The starting design is a nanobody of 121 residues, directed at an acylphosphatase from the DPANN group of archaea.

Target: MKSVKLIITGDVTLVGFRYFIRENAIKLNLKGYVRNIQDKVEVIFEGQEENVNKMIELCKKGPTFSKVTNVEINELNSQGFTTFEIR

Starting binder: QVQLQESGGGLVQAGGSLRLSCAASGRTSDILPTGWFRQAPGKEREFVAAIDRDGSGTNYADSVKGRFTISRDNAKNTVYLQMNSLKPEDTAVYYCAALTLNESLRLELYWGQGTQVTVSS

Co-folded model of the target and the binder:
């Protein structure tokens, strides 16, 4: 079980990034949430370490129209999320 | 379902200009960004420019900034790419792309068939 928070910077709002993350979180059985914070995307997700690592790489890439310039990664203690939500 | 049709490609001398058009049809209200990608022979498809749904946000690849301008006409469901000061390295097939969000909150990516741009030196 691994829990992480990402702050994603770049051209990342209005390009479907939150929905991209939600779709992949469901596929990878990850729980947490994603939201826009001003011009950045904040996501917290937790689950099996292999799938958490896969999600980190997907977020570094982003959806087709995004341009990710930075991903800040902070490991967290398990939060106990049972769903994945867009906030 | 969205269909995209590009037009406006052709042969042009270096330093010249072309204007590409991408007309969208079908469920165009689902479109979030629309943009242009290009692919030169033997290279990967690369991002060129994008414009958001309401036209207020645009983004450009560094290699085209100051030379290319993306715009949209929502009444015609058409996105334009004005390409000025063209260089031989701009030679590629240019593809229109649109990312949609459907009623089930699923993303779908649609591509046009492409239009050739050739810039001679």
């Amino acid at each position: 079980m691994k829990s992480v928070k990402l702050i994603i910077t770049g051209d990342v709002t209005l390009v479907g990034f939150r929905y991209f993350i939600r779709e992949n979180a469901i596929k990878l059985n990850l729980k947490g949430y994603v939201r826009n914070i001003q011009d950045k995307v904040e996501v917290i997700f937790e689950g099996q370490e292999e799938n958490v690592n896969k999600m980190i790489e997907l977020c570094k890439k982003g959806p087709t129209f995004s341009k990710v310039t930075n991903v800040e990664i902070n490991e967290l203690n398990s939060q106990g999320f049972t769903t994945f939500e867009i906030r | 379902q969205v269909q995209l049709q590009e037009s406006g490609g052709g042969l042009v001398q270096a330093g010249g200009s072309l204007r590409l058009s991408c007309a969208a049809s079908g469920r165009t209200s689902d479109i979030l960004p629309t943009g242009w990608f290009r692919q030169a022979p033997g290279k990967e498809r690369e991002f060129v420019a994008a414009i958001d749904r309401d036209g207020s946000g645009t983004n450009y690849a560094d290699s085209v900034k100051g030379r290319f301008t993306i715009s949209r006409d929502n009444a015609k469901n058409t996105v334009y790419l004005q390409m000025n000061s063209l260089k031989p390295e701009d030679t590629a097939v240019y593809y229109c792309a649109a990312l949609t969000l459907n009623e089930s909150l699923r993303l779908e990516l649609y591509w046009g068939q492409g239009t050739q741009v050739t810039v001679s030196s």

Numbering is sequential along each chain, rather than following an antibody scheme. Structures and outcomes are all computed, not measured: each effect comes from comparing predicted interfaces.

The binder's P33, F37, A50, A97 and L99 gather around the target's loop residue F65, with P33 also against V15, and F37 and L109 against T64. In CDR3, L101, L105 and L107 lie on Y19 of a target helix; L107 also reaches F20 and E23, hydrogen bonding to the latter through its backbone. N59 in CDR2 hydrogen bonds to the target's D11. Each round edits the binder and compares it with the parent, the best design so far.

Problem 1. What follows from P to V at position 33 and R to S at 53?

Solution. Predicted binding is essentially unchanged, and the parent stays. Valine, compact and nonpolar like proline, keeps the contacts with the target's V15 and F65. Neither residue at 53 engages the target steadily.

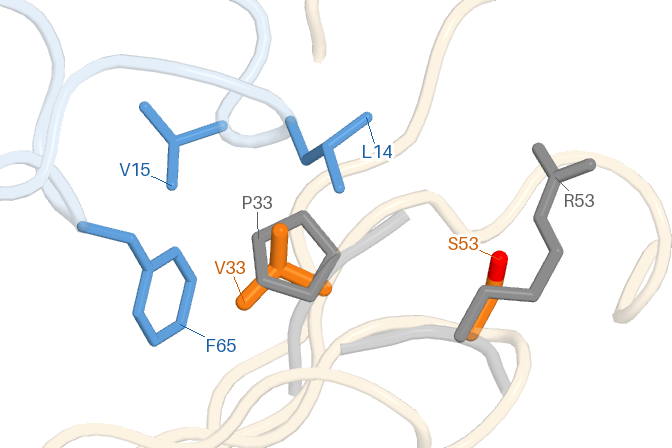
P to V at 33 and R to S at 53 near target L14, V15 and F65, with old side chains gray, new ones orange and target residues blue. Throughout, dashed lines are the polar contacts of just the one model drawn; only those that persist from model to model count as bonds in the text.

Problem 2. How do A to Y at position 98 and R to E at 106 fare?

Solution. Predicted affinity decreases, so neither is kept. Y98 loses alanine's faint contact with the target's F65. E106 lies more fully against the target's E23 than arginine does, but pairing negative charges may be costly.

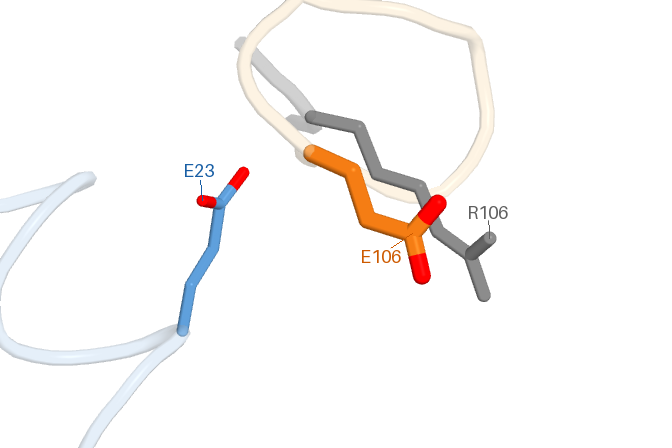
R to E at 106 beside target E23.

Problem 3. What about L to E at position 32 and L to F at 105?

Solution. The pair is predicted to be deleterious and is dropped. In the parent, L32 grazes the target's G16 and L105 rests on Y19. The variant has no reliable placement, so contacts cannot say whether the charge or the ring is responsible.

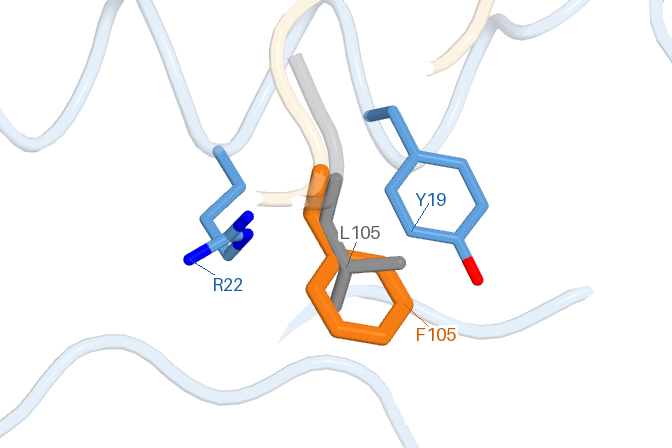
L to F at 105 near target Y19 and R22.

Problem 4. What comes of N to D at position 59, L to Y at 105 and L to F at 107?

Solution. Predicted binding is greatly reduced; the parent stands. The variant's pose is uncertain, but aspartate could repel the target's D11, and rigid rings may fit around Y19 less well than leucines.

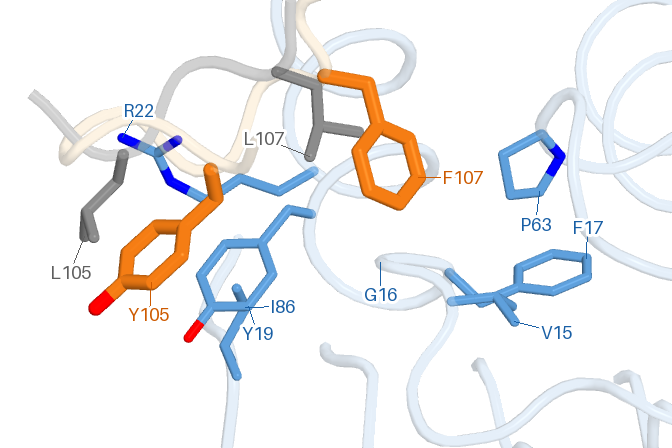
L to Y at 105 and L to F at 107, overlaid on the parent's pose near target Y19 and R22.

Problem 5. How do L to R at position 99, L to G at 105 and R to K at 106 compare?

Solution. This variant scores far below the parent and is discarded. No dependable pose emerges. Plausibly, a charge suits the target's F65 poorly, while glycine removes the side chain covering Y19.

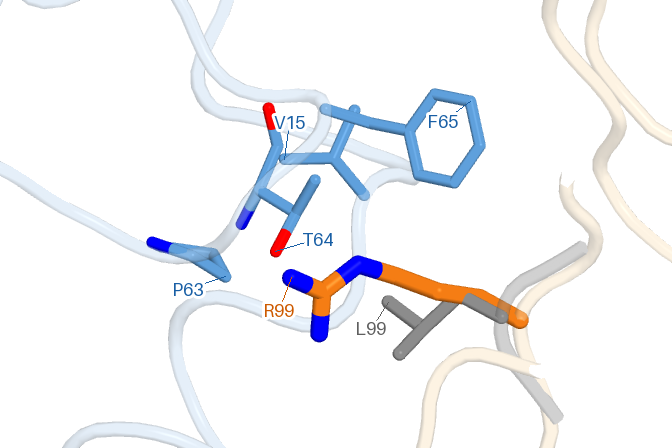
L to R at 99, overlaid on the parent's pose near target V15, T64 and F65.

Problem 6. What do P to W at position 33 and A to I at 97 do?

Solution. Predicted affinity falls sharply, and both are rejected. The parent's small residues here flank the target's F65. Larger ones may crowd it, though the model cannot place the variant convincingly.

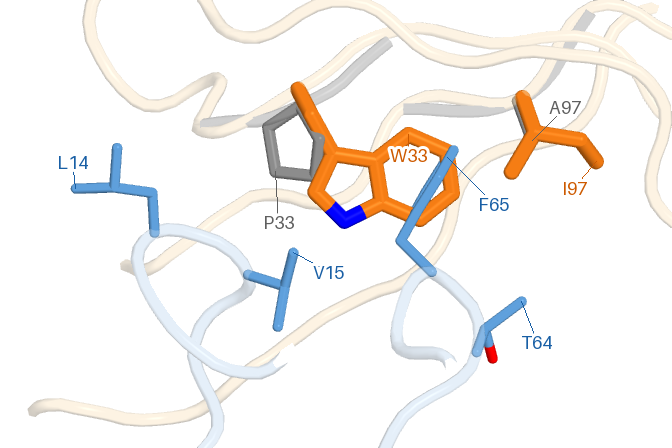
P to W at 33 and A to I at 97, overlaid on the parent's pose near target V15 and F65.

Problem 7. What happens with L to H at position 32 and A to F at 98?

Solution. Predicted affinity is much lower, so the parent remains. The original residues only brush the target's G16 and F65, and the new pose is unresolved. Contacts therefore explain little; the rings may disturb the binder's own loops.

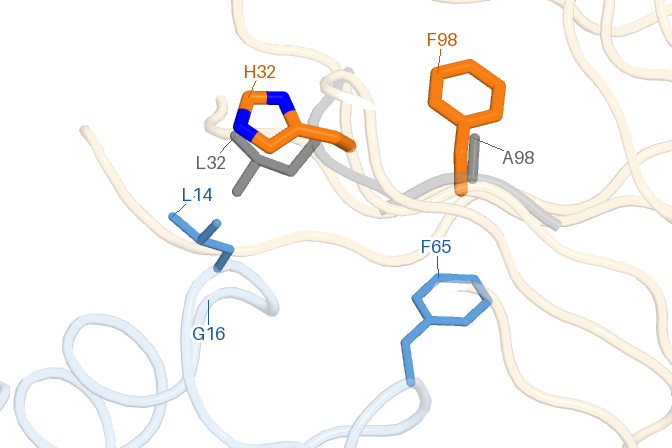
L to H at 32 and A to F at 98 near target L14, G16 and F65.

Problem 8. What results from N to D at position 59 with L to F at 99?

Solution. These edits are predicted to be strongly deleterious and are set aside. With no trustworthy pose, two explanations remain open: aspartate again repels the target's D11, or phenylalanine overfills leucine's place against F65.

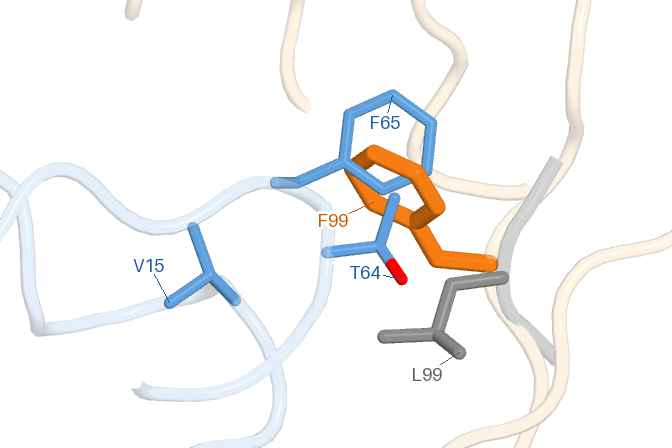
L to F at 99, overlaid on the parent's pose near target V15, T64 and F65.

Problem 9. How do P to L at position 33, A to L at 98 and L to S at 101 perform?

Solution. Predicted binding is reduced, and none is retained. The placement is doubtful, but the edits add bulk near the target's F65 and remove nonpolar surface from Y19; either could matter.

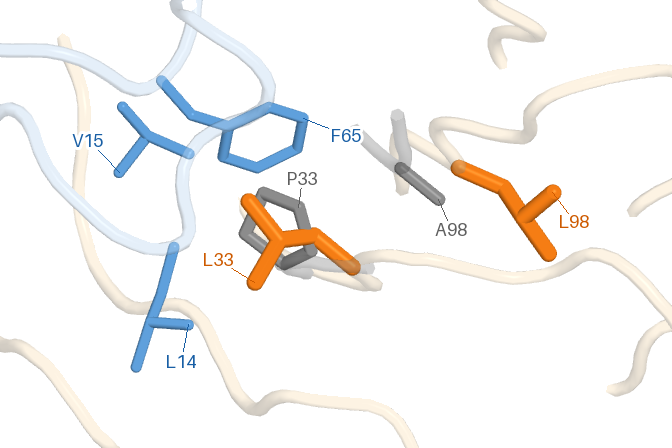
P to L at 33 and A to L at 98 near target L14, V15 and F65.

Problem 10. What follows from P to V at position 33 and R to Y at 106?

Solution. Predicted binding is improved, making this the new parent. V33 preserves the contacts with the target's V15 and F65. Y106 lies against E23, which arginine only skims, perhaps offering a broad surface without glutamate's repulsion. Round 1 hints that tyrosine matters more, but neither edit is tested alone.

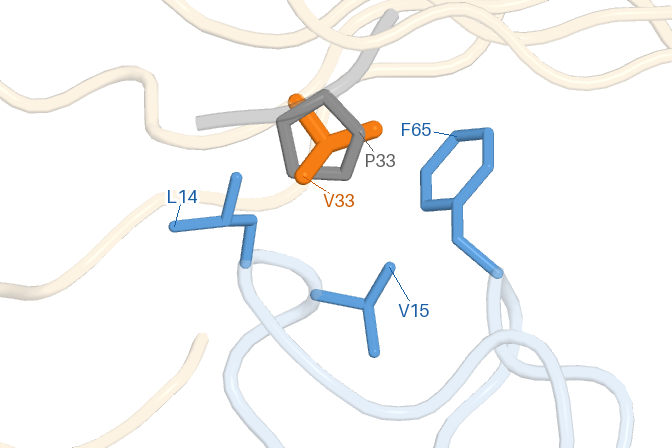
P to V at 33 near target L14, V15 and F65.

Problem 11. What about T to S at position 34 and L to F at 109?

Solution. Predicted affinity decreases steeply; the parent holds. T34 lightly touches the target's F65, and L109 sits on T64. A ring may fit that spot badly, but the uncertain pose leaves the cause unsettled.

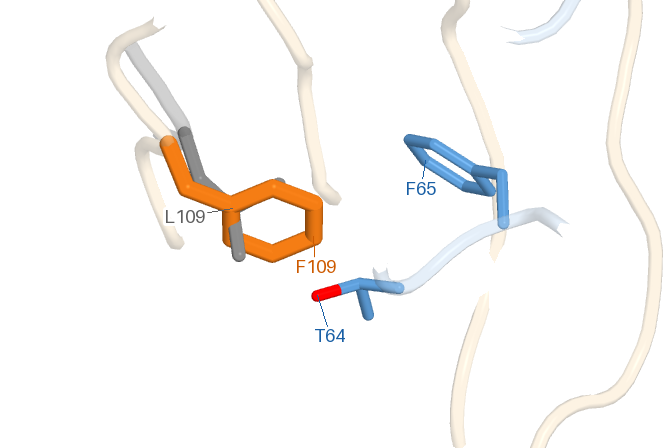
L to F at 109 near target T64 and F65.

Problem 12. What comes of V to L at position 33, L to Y at 101 and L to A at 107?

Solution. The variant scores well below the parent, a large drop, and is abandoned. It finds no convincing pose. Alanine probably cannot span the target's Y19, F20 and E23 as L107 does, and the larger residues could crowd F65 and Y19.

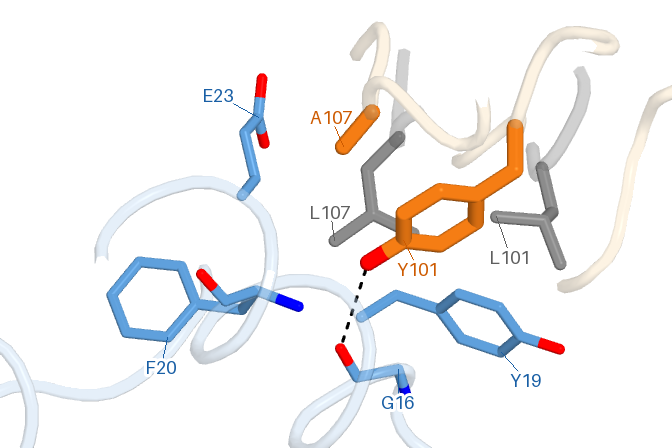
L to Y at 101 and L to A at 107 near target Y19, F20 and E23.

Problem 13. What do D to P at position 52 and N to K at 59 do?

Solution. Predicted affinity increases, and both carry forward. Nonpolar P52 settles against the target's L14, which aspartate hardly reaches. K59 trades asparagine's hydrogen bond with D11 for packing against it. Opposite charges may help, consistent with the aspartate variants.

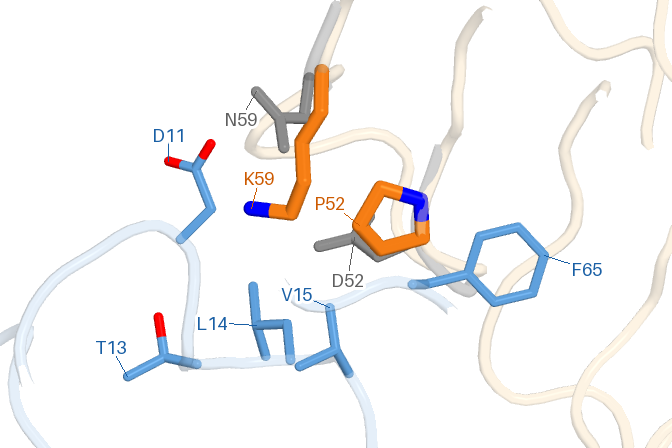
D to P at 52 and N to K at 59 near target D11, T13 and L14.

Problem 14. How do A to M at position 97 and Y to K at 106 fare?

Solution. Predicted binding is greatly reduced, so the parent is retained. Without a secure pose, we can only infer that methionine crowds the target's F65, now lightly touched by A97, or that lysine replaces the ring on E23 poorly despite its complementary charge.

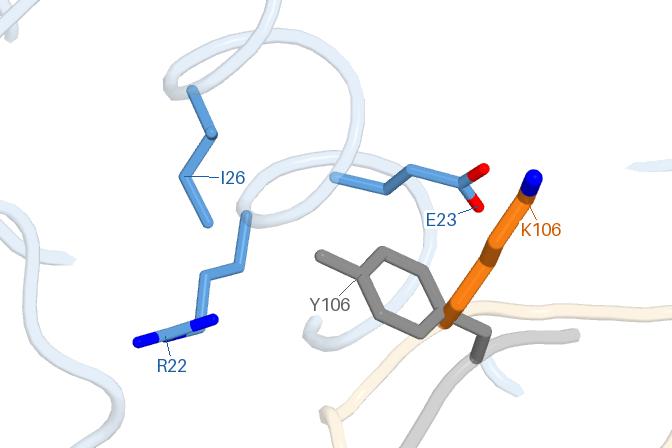
Y to K at 106 near target R22, E23 and I26.

Problem 15. What happens with G to I at position 57, A to S at 98 and E to P at 103?

Solution. The combination is predicted to be beneficial and becomes the parent. I57 adds nonpolar contact with the target's L14, where glycine has no steady contact. S98 still only grazes F65, and position 103 stays unengaged. The new packing is a plausible cause, though proline might also stiffen CDR3.

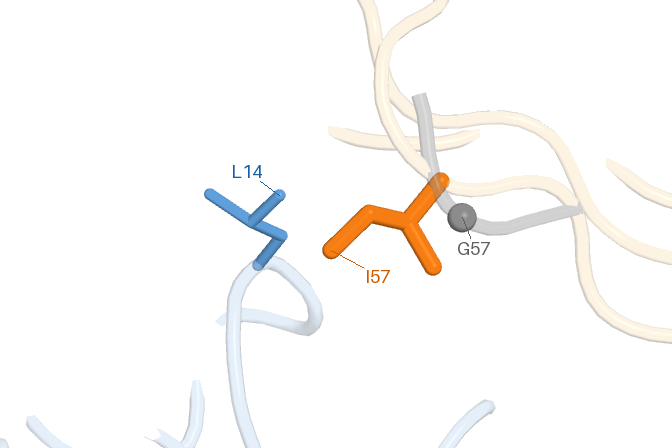
G to I at 57 beside target L14.

Problem 16. What results from P to D at position 52, K to N at 59 and L to G at 105?

Solution. Predicted affinity is far lower, and the edits are dropped. D52 scarcely meets the target's L14. N59 still contacts D11 but lacks the hydrogen bond that the parent's K59 makes to the T13 backbone. G105 gives up packing on Y19 and a backbone hydrogen bond to R22. These losses probably combine.

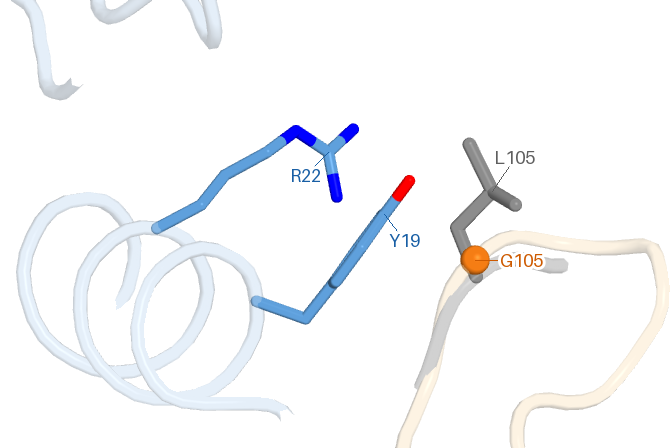
L to G at 105 near target Y19 and R22.

The best design comes from round 15. It carries V33, P52, I57, K59, S98, P103 and Y106, and scores far above the start, with a confidently predicted interface.

Final binder: QVQLQESGGGLVQAGGSLRLSCAASGRTSDILVTGWFRQAPGKEREFVAAIPRDGSITKYADSVKGRFTISRDNAKNTVYLQMNSLKPEDTAVYYCASLTLNPSLYLELYWGQGTQVTVSS

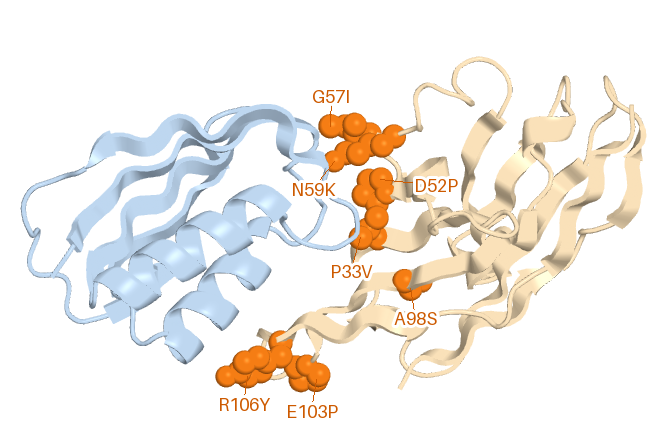
The final complex, with the target pale blue, the binder pale orange and side chains that differ from the start as orange spheres.

Against this target, the predictions favor a snug nonpolar surround for F65 and T64, formed by the binder's V33, F37, A50, L99 and L109, with small residues at 97 and 98. On the target helix, they favor leucines at 101, 105 and 107 around Y19, tyrosine at 106 against E23, and backbone hydrogen bonds to R22 and E23. In CDR2, they favor nonpolar P52 and I57 on the target's L14, and a long, positive K59 by D11 and T13.

They disfavor added bulk around F65, acidic residues facing D11 or E23, and swapping the CDR3 leucines for rings, charges or tiny side chains. Because every round combines edits, these preferences are inferred from patterns rather than established position by position.